# Reading a minibinder interface on a Shewanella ankyrin repeat protein

A tyrosine on one of the target's helices is the landmark of this binding site, offering both an aromatic ring to lean against and a hydroxyl for hydrogen bonding. It belongs to an ankyrin repeat domain-containing protein from Shewanella, paired here with an 87-residue minibinder. All structures and binding effects described below are computed, not measured.

Target sequence: MNLQLKALKAIYDKKPHLVAKYISAGLTGNLLNFKDGVLLRAAITSNQPEIAKAILNAGANGFVLKGEAYAAAFKQNNPALIEIMRDWAERNPSELNTIPGLGRKLGLDSVESEV

Starting binder sequence: MSKKLRKLLEELLKKIDEAEEKGLPKENADFLKKFAYHNPGDFDVMKEILNEIKKESKNPKVKEGIEELLKIVEKMKKVYLEEKANQ

Co-folded model of the target and the binder:
């Protein structure tokens, strides 16, 4: 099983140390965005803020699927997930600007898209 | 999720349980069910996971069960793409 699928299994096994190990082994940057950001989406849908934060800090795009992963954090109604996703969005305003109107759609009061 | 895709997902979950009864390790059955529950639209990833499990298994009843799961996932993908094309 390749490194990306191993990480996916580690997410569902709730083993953040394994995810960190795979990140240290080179699962970083755009490699984390494979299959429409399935790793970040899995961490969000399984309500795992620590793993979601590690994936984002390792270079994953928080706006995968045109912000649907971001919106899914609000469906979990978990403040830690929401804060992690908002903190990422605030640190990455250029990514927000790649999708017109996304900031307003997602309710990002402190991060505005540049016209 | 459409009613048709929801029914296929329910069939997939049932067939995972049946594969476990035939010898699929609980660890693998749990992984497949968790993935299907949390990422129901990720058909190509699901097929990749199933193929890796099939490749690693030496139990012909498990391999047969994985083949049944792969057929359901492919059917789900086709239904999804047809419904998306009709939007």
């Amino acid at each position: 099983m390749n490194l990306q699928l191993k990480a996916l299994k580690a997410i569902y096994d709730k083993k953040p140390h394994l995810v960190a190990k795979y990140i240290s082994a080179g699962l970083t940057g755009n490699l984390l965005n494979f299959k429409d950001g399935v790793l970040l989406r899995a961490a969000i849908t399984s309500n795992q803020p620590e793993i979601a934060k590690a994936i984002l800090n390792a270079g994953a795009n928080g706006f995968v699927l045109k912000g649907e992963a971001y919106a899914a954090a609000f469906k979990q109604n978990n403040p830690a997930l929401i804060e992690i996703m908002r903190d990422w969005a605030e640190r990455n305003p250029s990514e927000l600007n790649t999708i017109p109107g996304l900031g307003r759609k997602l309710g990002l009061d402190s991060v505005e898209s540049e016209v | 999720m459409s009613k048709k895709l929801r029914k296929l997902l329910e069939e997939l979950l049932k067939k995972i349980d049946e594969a476990e009864e035939k010898g699929l390790p609980k660890e693998n059955a749990d992984f497949l069910k968790k993935f299907a529950y949390h990422n129901p639209g990720d058909f190509d990833v699901m097929k990749e996971i199933l193929n890796e499990i099939k490749k690693e298994s030496k139990n012909p009843k498990v391999k047969e069960g994985i083949e049944e799961l792969l057929k359901i996932v492919e059917k789900m993908k086709k239904v999804y793409l047809e419904e998306k094309a009709n939007q």

That tyrosine is the target's Y12. In the starting model, F31, K34, F35 and H38 of binder helix 2 gather around it, and the binder's loop residue N39 forms a hydrogen bond with it. The site also includes the target's hydrophobic M1, L5, L8 and V38, its polar T45 and S46, and its positively charged K9, K35 and R41.

Each mutant is made from the running best, initially the starting design, and compared with it. A mutation is carried forward only when the mutant scores higher.

## E56→K

E56→K leaves predicted binding about the same, so the starting design stays. This residue on binder helix 3 only grazes the target's M1, whether it is glutamate or lysine. Such a marginal contact probably explains why reversing the charge matters so little.

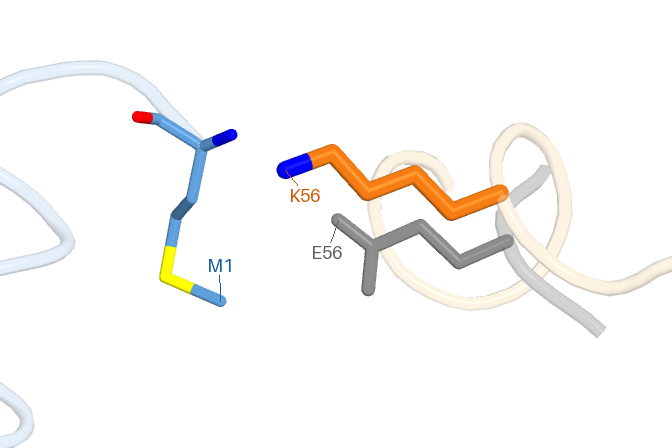
E56→K near target M1, with the old side chain in gray, the new one in orange and target residues in blue. In every panel, a dashed line is a polar contact in that particular model; a bond that most other predictions lack is treated as absent in the text.

## D42→S

Predicted binding is weaker with D42→S, and the mutation is dropped. D42 sits in the binder loop between helices 2 and 3, where it forms a salt bridge with the target's R41. Serine has no charge to offer that arginine, a likely cause of the decline, although the mutant cannot be placed reliably on the target.

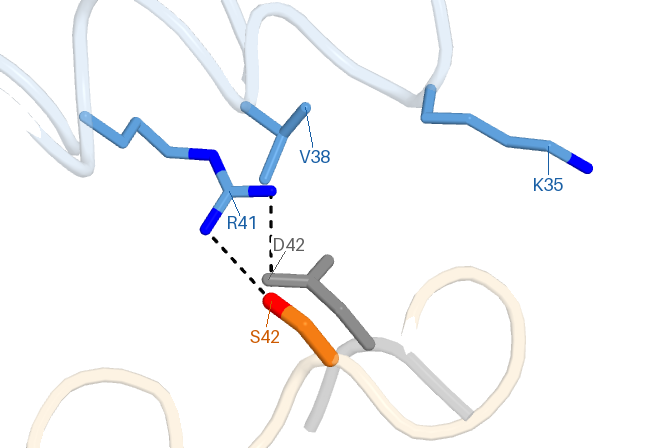
D42→S with target residues K35, V38 and R41.

## D42→L

The D42→L mutant scores below the running best, so aspartate stays. Leucine branches much as aspartate does, but it cannot form the salt bridge to the target's R41. Its modelled placement is uncertain too. Since a polar and a hydrophobic replacement both fall short, the missing charge is the simplest inference.

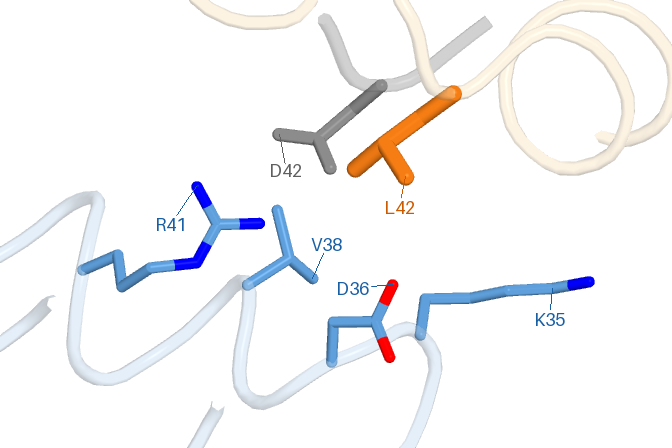
D42→L with target residues K35, D36, V38 and R41.

## N28→Y

N28→Y is predicted to boost binding, and this mutant becomes the running best. The asparagine, on binder helix 2, has no consistent contact with the target, whereas tyrosine reaches the target's M1 and K9. Lysine has a long hydrocarbon stem beneath its charged tip, so, like methionine, it offers a surface for a ring to lie against. That added packing plausibly accounts for the gain.

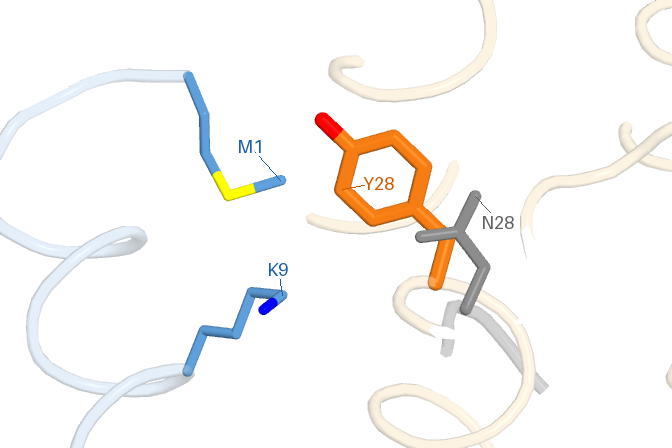
N28→Y beside target M1 and K9.

## F31→L

F31→L is computed to be unfavorable and is not kept. From binder helix 2, phenylalanine nestles among the target's M1, L8, K9 and Y12. Leucine trades M1 for the target's L5 and keeps the others.

The changes spread further. Binder Y28 loses target K9, binder F35 loses target L8, and binder K34 swaps its hydrogen bond to the backbone of target Y12 for a salt bridge with target D13. Binder E48 and I49 also gain contact with target K35. The smaller side chain seems to let the interface shift, and the new contacts apparently do not repay the losses.

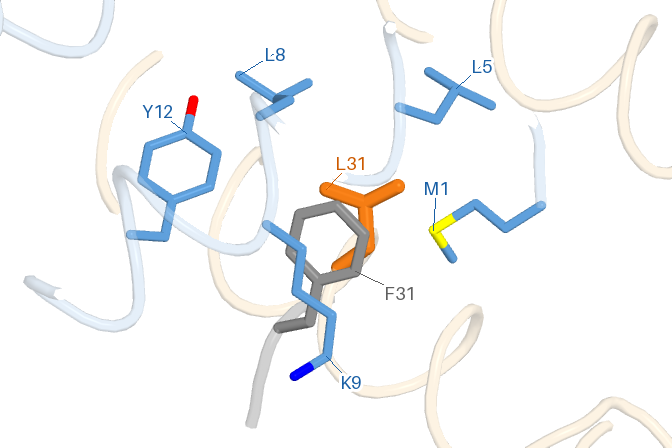
F31→L among target residues M1, L5, L8, K9 and Y12.

## F31→M

With F31→M, predicted affinity is much lower, and phenylalanine stays. The model settles on no dependable arrangement, so it is unclear whether methionine keeps any of the contacts with the target's M1, L8, K9 and Y12. Taken with leucine, this suggests that hydrophobicity alone is insufficient and that the flat, rigid ring matters.

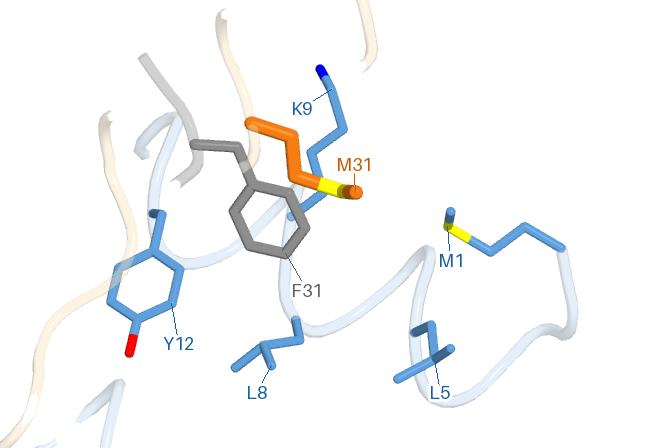
F31→M among target residues M1, L5, L8, K9 and Y12.

## E52→I

The E52→I mutant scores far below the running best and is set aside. In the running best, E52 on binder helix 3 rests against the target's L5. Isoleucine might look like a natural partner for leucine, but the resulting complex is too uncertain to read, and the original contact does not explain so large a drop.

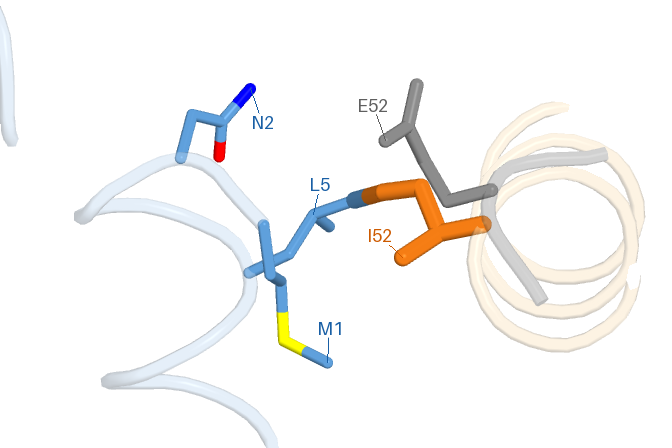
E52→I near target M1, N2 and L5.

## I53→G

I53→G is predicted to diminish binding, so isoleucine is retained. It only brushes the target's M1 from binder helix 3, and glycine makes no lasting contact. Elsewhere, binder Y28 loses target K9 while binder K34 gains a salt bridge to target D13. Glycine removes side-chain packing and tends to destabilize helices, so the cost may lie in poorer support for the binding face.

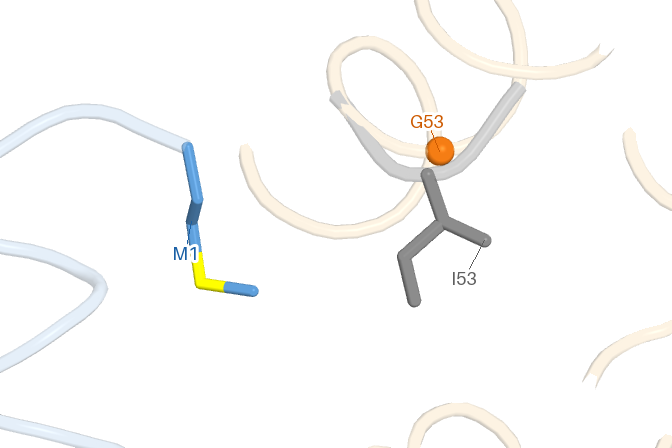
I53→G near target M1.

## F31→K

Predicted binding is far weaker with F31→K, which is discarded. A flexible, positively charged chain replaces the ring that lies against the target's M1, L8, K9 and Y12, and no trustworthy binding geometry emerges. Burying a charge beside target K9 is probably costly, but what all the replacements at this position share is loss of the aromatic ring.

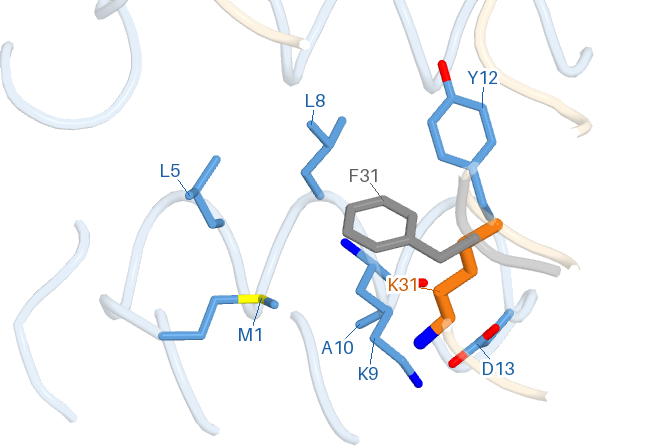
F31→K laid onto the earlier design's pose, with target residues including M1, L8, K9, Y12 and D13.

## D42→W

D42→W is computed to be strongly unfavorable, and the running best stands. Like serine and leucine, tryptophan cannot make a salt bridge with the target's R41, and it likewise leaves the binder's position in doubt. Its bulk may add a further penalty in this loop.

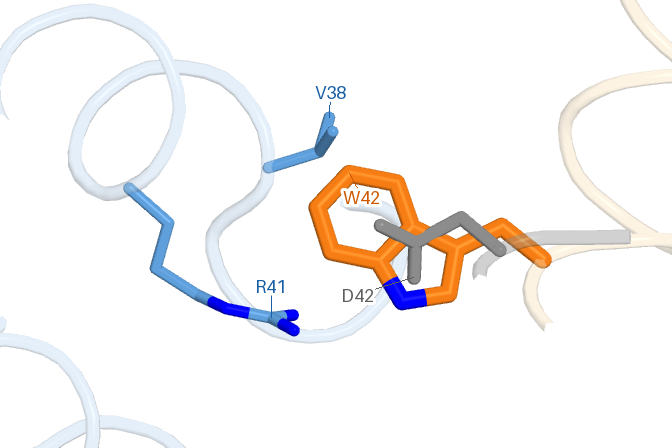
D42→W beside target V38 and R41.

## E48→D

The E48→D mutant scores about level with the running best and is not carried forward. On binder helix 3, glutamate touches the target's L5 and forms a salt bridge with the target's K35. Aspartate, shorter by one carbon, keeps the bridge but gives up the leucine contact, which therefore appears to contribute little.

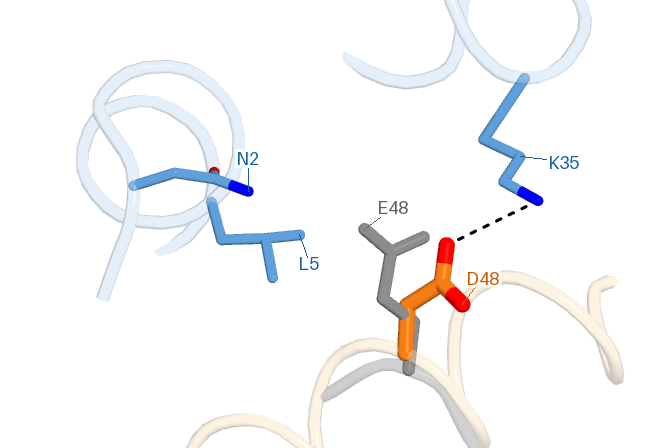
E48→D with target residues N2, L5 and K35.

## E52→K

Predicted affinity is much lower with E52→K, so glutamate stays. Lysine lies against the target's L5 just as glutamate does, leaving the result unexplained by contacts. Both isoleucine and lysine remove a negative charge, which hints at an electrostatic role for binder E52, either toward the target or within the binder.

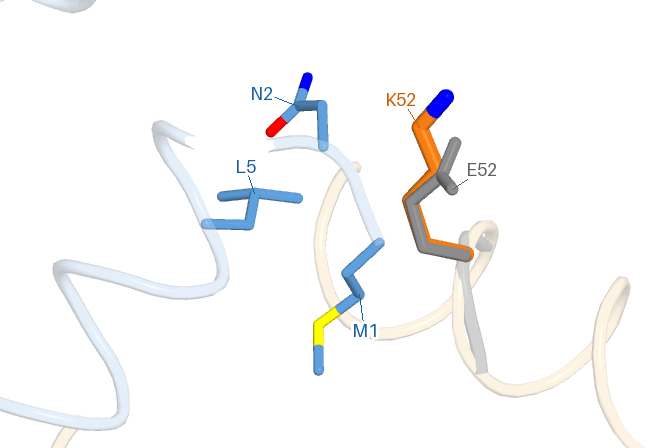
E52→K near target M1, N2 and L5.

## E20→K

E20→K makes no appreciable difference to predicted binding and is not adopted. The position is on binder helix 1, and neither side chain makes a steady contact with the target. Its distance from the interface presumably makes the charge reversal easy to tolerate.

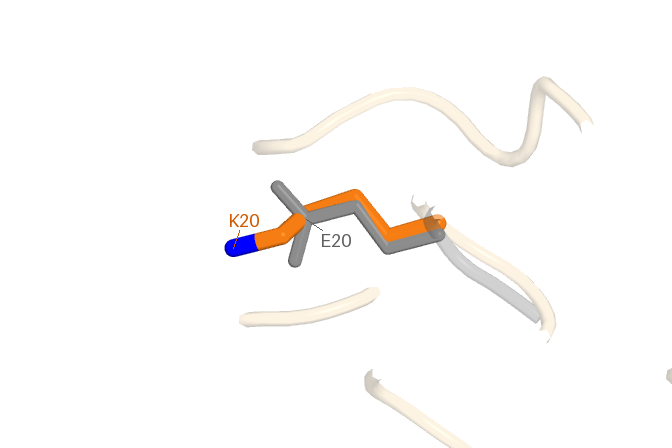
E20→K on the binder, with no target residue close enough to be drawn.

## F35→I

Predicted affinity is essentially unchanged by F35→I, and the running best keeps phenylalanine. This ring on binder helix 2 meets the target's L8, Y12 and V38. Isoleucine holds on to L8 and Y12, while binder Y28 loses target K9 and binder H38 loses target S46. Unlike binder position 31, this one seems to accept a smaller, nonaromatic hydrophobe.

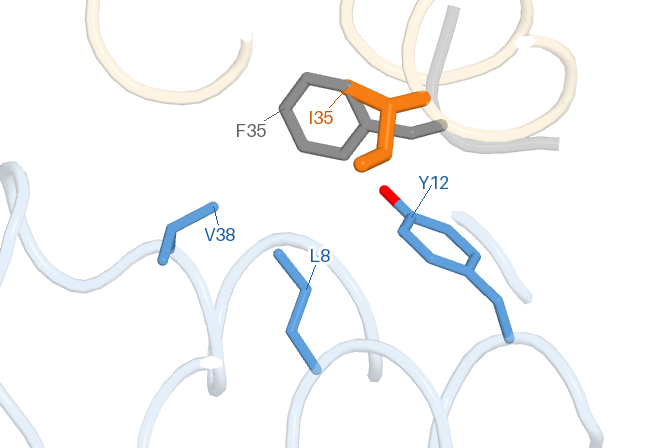
F35→I against target L8, Y12 and V38.

## F35→W

F35→W is predicted to diminish binding sharply and is rejected. Tryptophan still touches the target's L8, Y12 and V38, but binder K34 loses its hydrogen bond to the backbone of target Y12, and binder H38 loses target S46. Because isoleucine is tolerated, a size limit is a reasonable inference: the larger ring may push neighboring parts of helix 2 out of place.

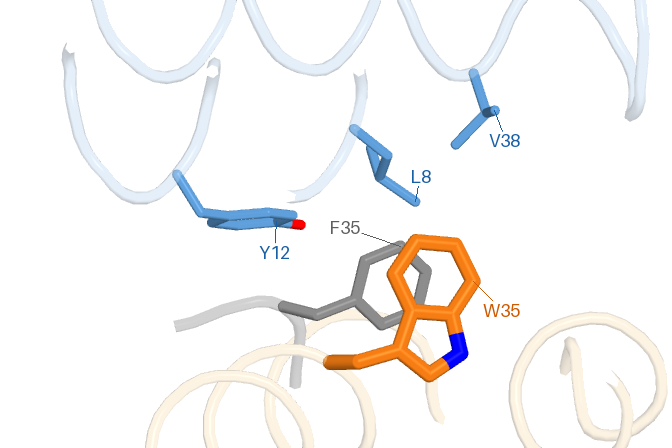
F35→W against target L8, Y12 and V38.

## N39→M

The N39→M mutant scores above the running best and replaces it, with Y28 carried along. In the binder loop, asparagine's hydrogen bond to the target's Y12 disappears, and methionine finds no consistent partner. Binder F31 also loses target M1, and binder H38 loses target S46. These contacts do not explain the improvement. One possibility is that methionine costs less to shield from water than a polar amide does.

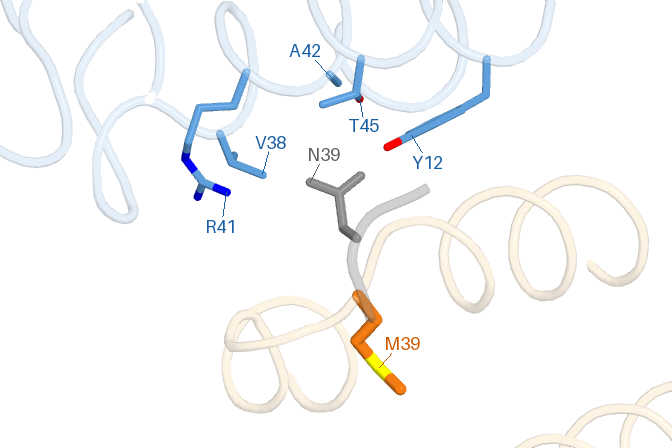
N39→M with target residues Y12, V38, R41, A42 and T45.

## H38→Y

Predicted binding is stronger with H38→Y, which joins Y28 and M39 in the new running best. Just before this mutation, the histidine at the end of binder helix 2 touches only the target's Y12. Tyrosine keeps that contact and extends to the target's T45 and S46.

Binder M39 now settles against target R41 and T45, and binder F31 regains target M1. The longer ring may help seat this whole stretch of the binder. It is tested only with M39 present, so its benefit could depend on that neighbor.

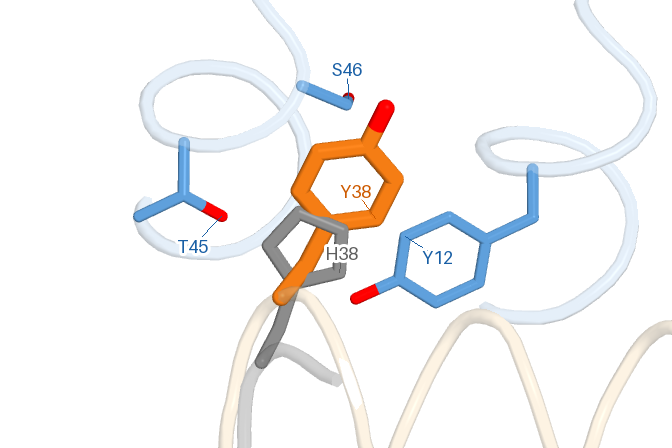
H38→Y beside target Y12, T45 and S46.

## Y28→E

Y28→E makes predicted binding far weaker, so tyrosine is retained. The ring's contacts with the target's M1 and K9 vanish, and glutamate forms no steady interaction in their place, even with a lysine nearby. As with the original asparagine, the likely shortcoming is the lack of a broad packing surface.

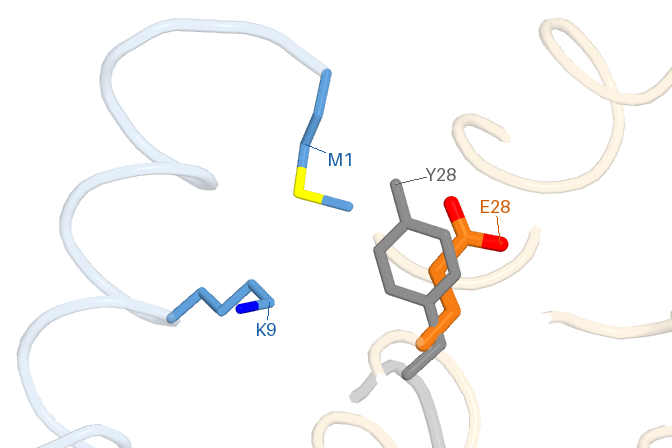
Y28→E beside target M1 and K9.

## N28→Y + H38→Y + N39→M

The best design overall carries N28→Y + H38→Y + N39→M. It scores far above the starting design, and its interface is predicted with confidence.

Final binder sequence: MSKKLRKLLEELLKKIDEAEEKGLPKEYADFLKKFAYYMPGDFDVMKEILNEIKKESKNPKVKEGIEELLKIVEKMKKVYLEEKANQ

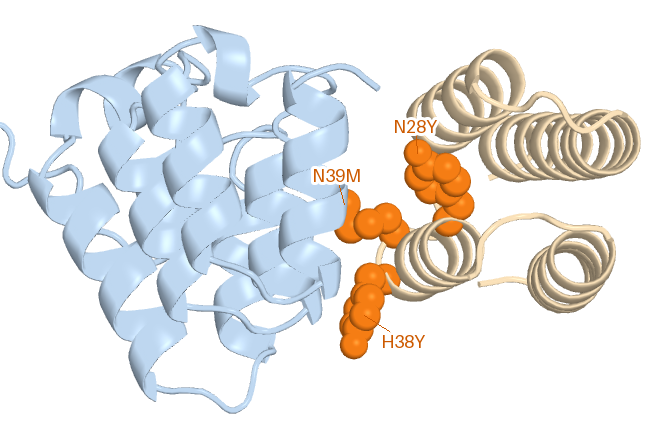
The whole final complex, with the target in pale blue, the binder in pale orange and the side chains changed by N28→Y + H38→Y + N39→M as orange spheres.

## What this target wants from a binder

The predictions favor an aromatic face on binder helix 2. Y28 covers the target's M1 and K9, F31 sits among the target's M1, L8, K9 and Y12, and Y38 spans the target's Y12, T45 and S46. Binder position 35 suits a moderately sized hydrophobe, either phenylalanine or isoleucine. Binder E27 rests on target K9 and binder K34 hydrogen-bonds to the backbone of target Y12, though neither is tested by mutation.

In the binder loop, the favored residues are methionine at 39, which in the final model lies against the target's R41, A42 and T45, and aspartate at 42, paired with target R41. Along binder helix 3, V45 meets target K35 and V38, while E48, I49 and E52 line target L5. Here the predictions prefer glutamate at 52 and isoleucine over glycine at 53, and accept either acidic residue at 48. Binder positions 20 and 56 tolerate lysine in the backgrounds tested, although E56 hydrogen-bonds to the backbone of target M1 in the final model.

The binder changes that the predictions advise against are removing the ring at 28 or 31, enlarging 35 to tryptophan, giving up the negative charge at 42 or 52, and placing glycine at 53.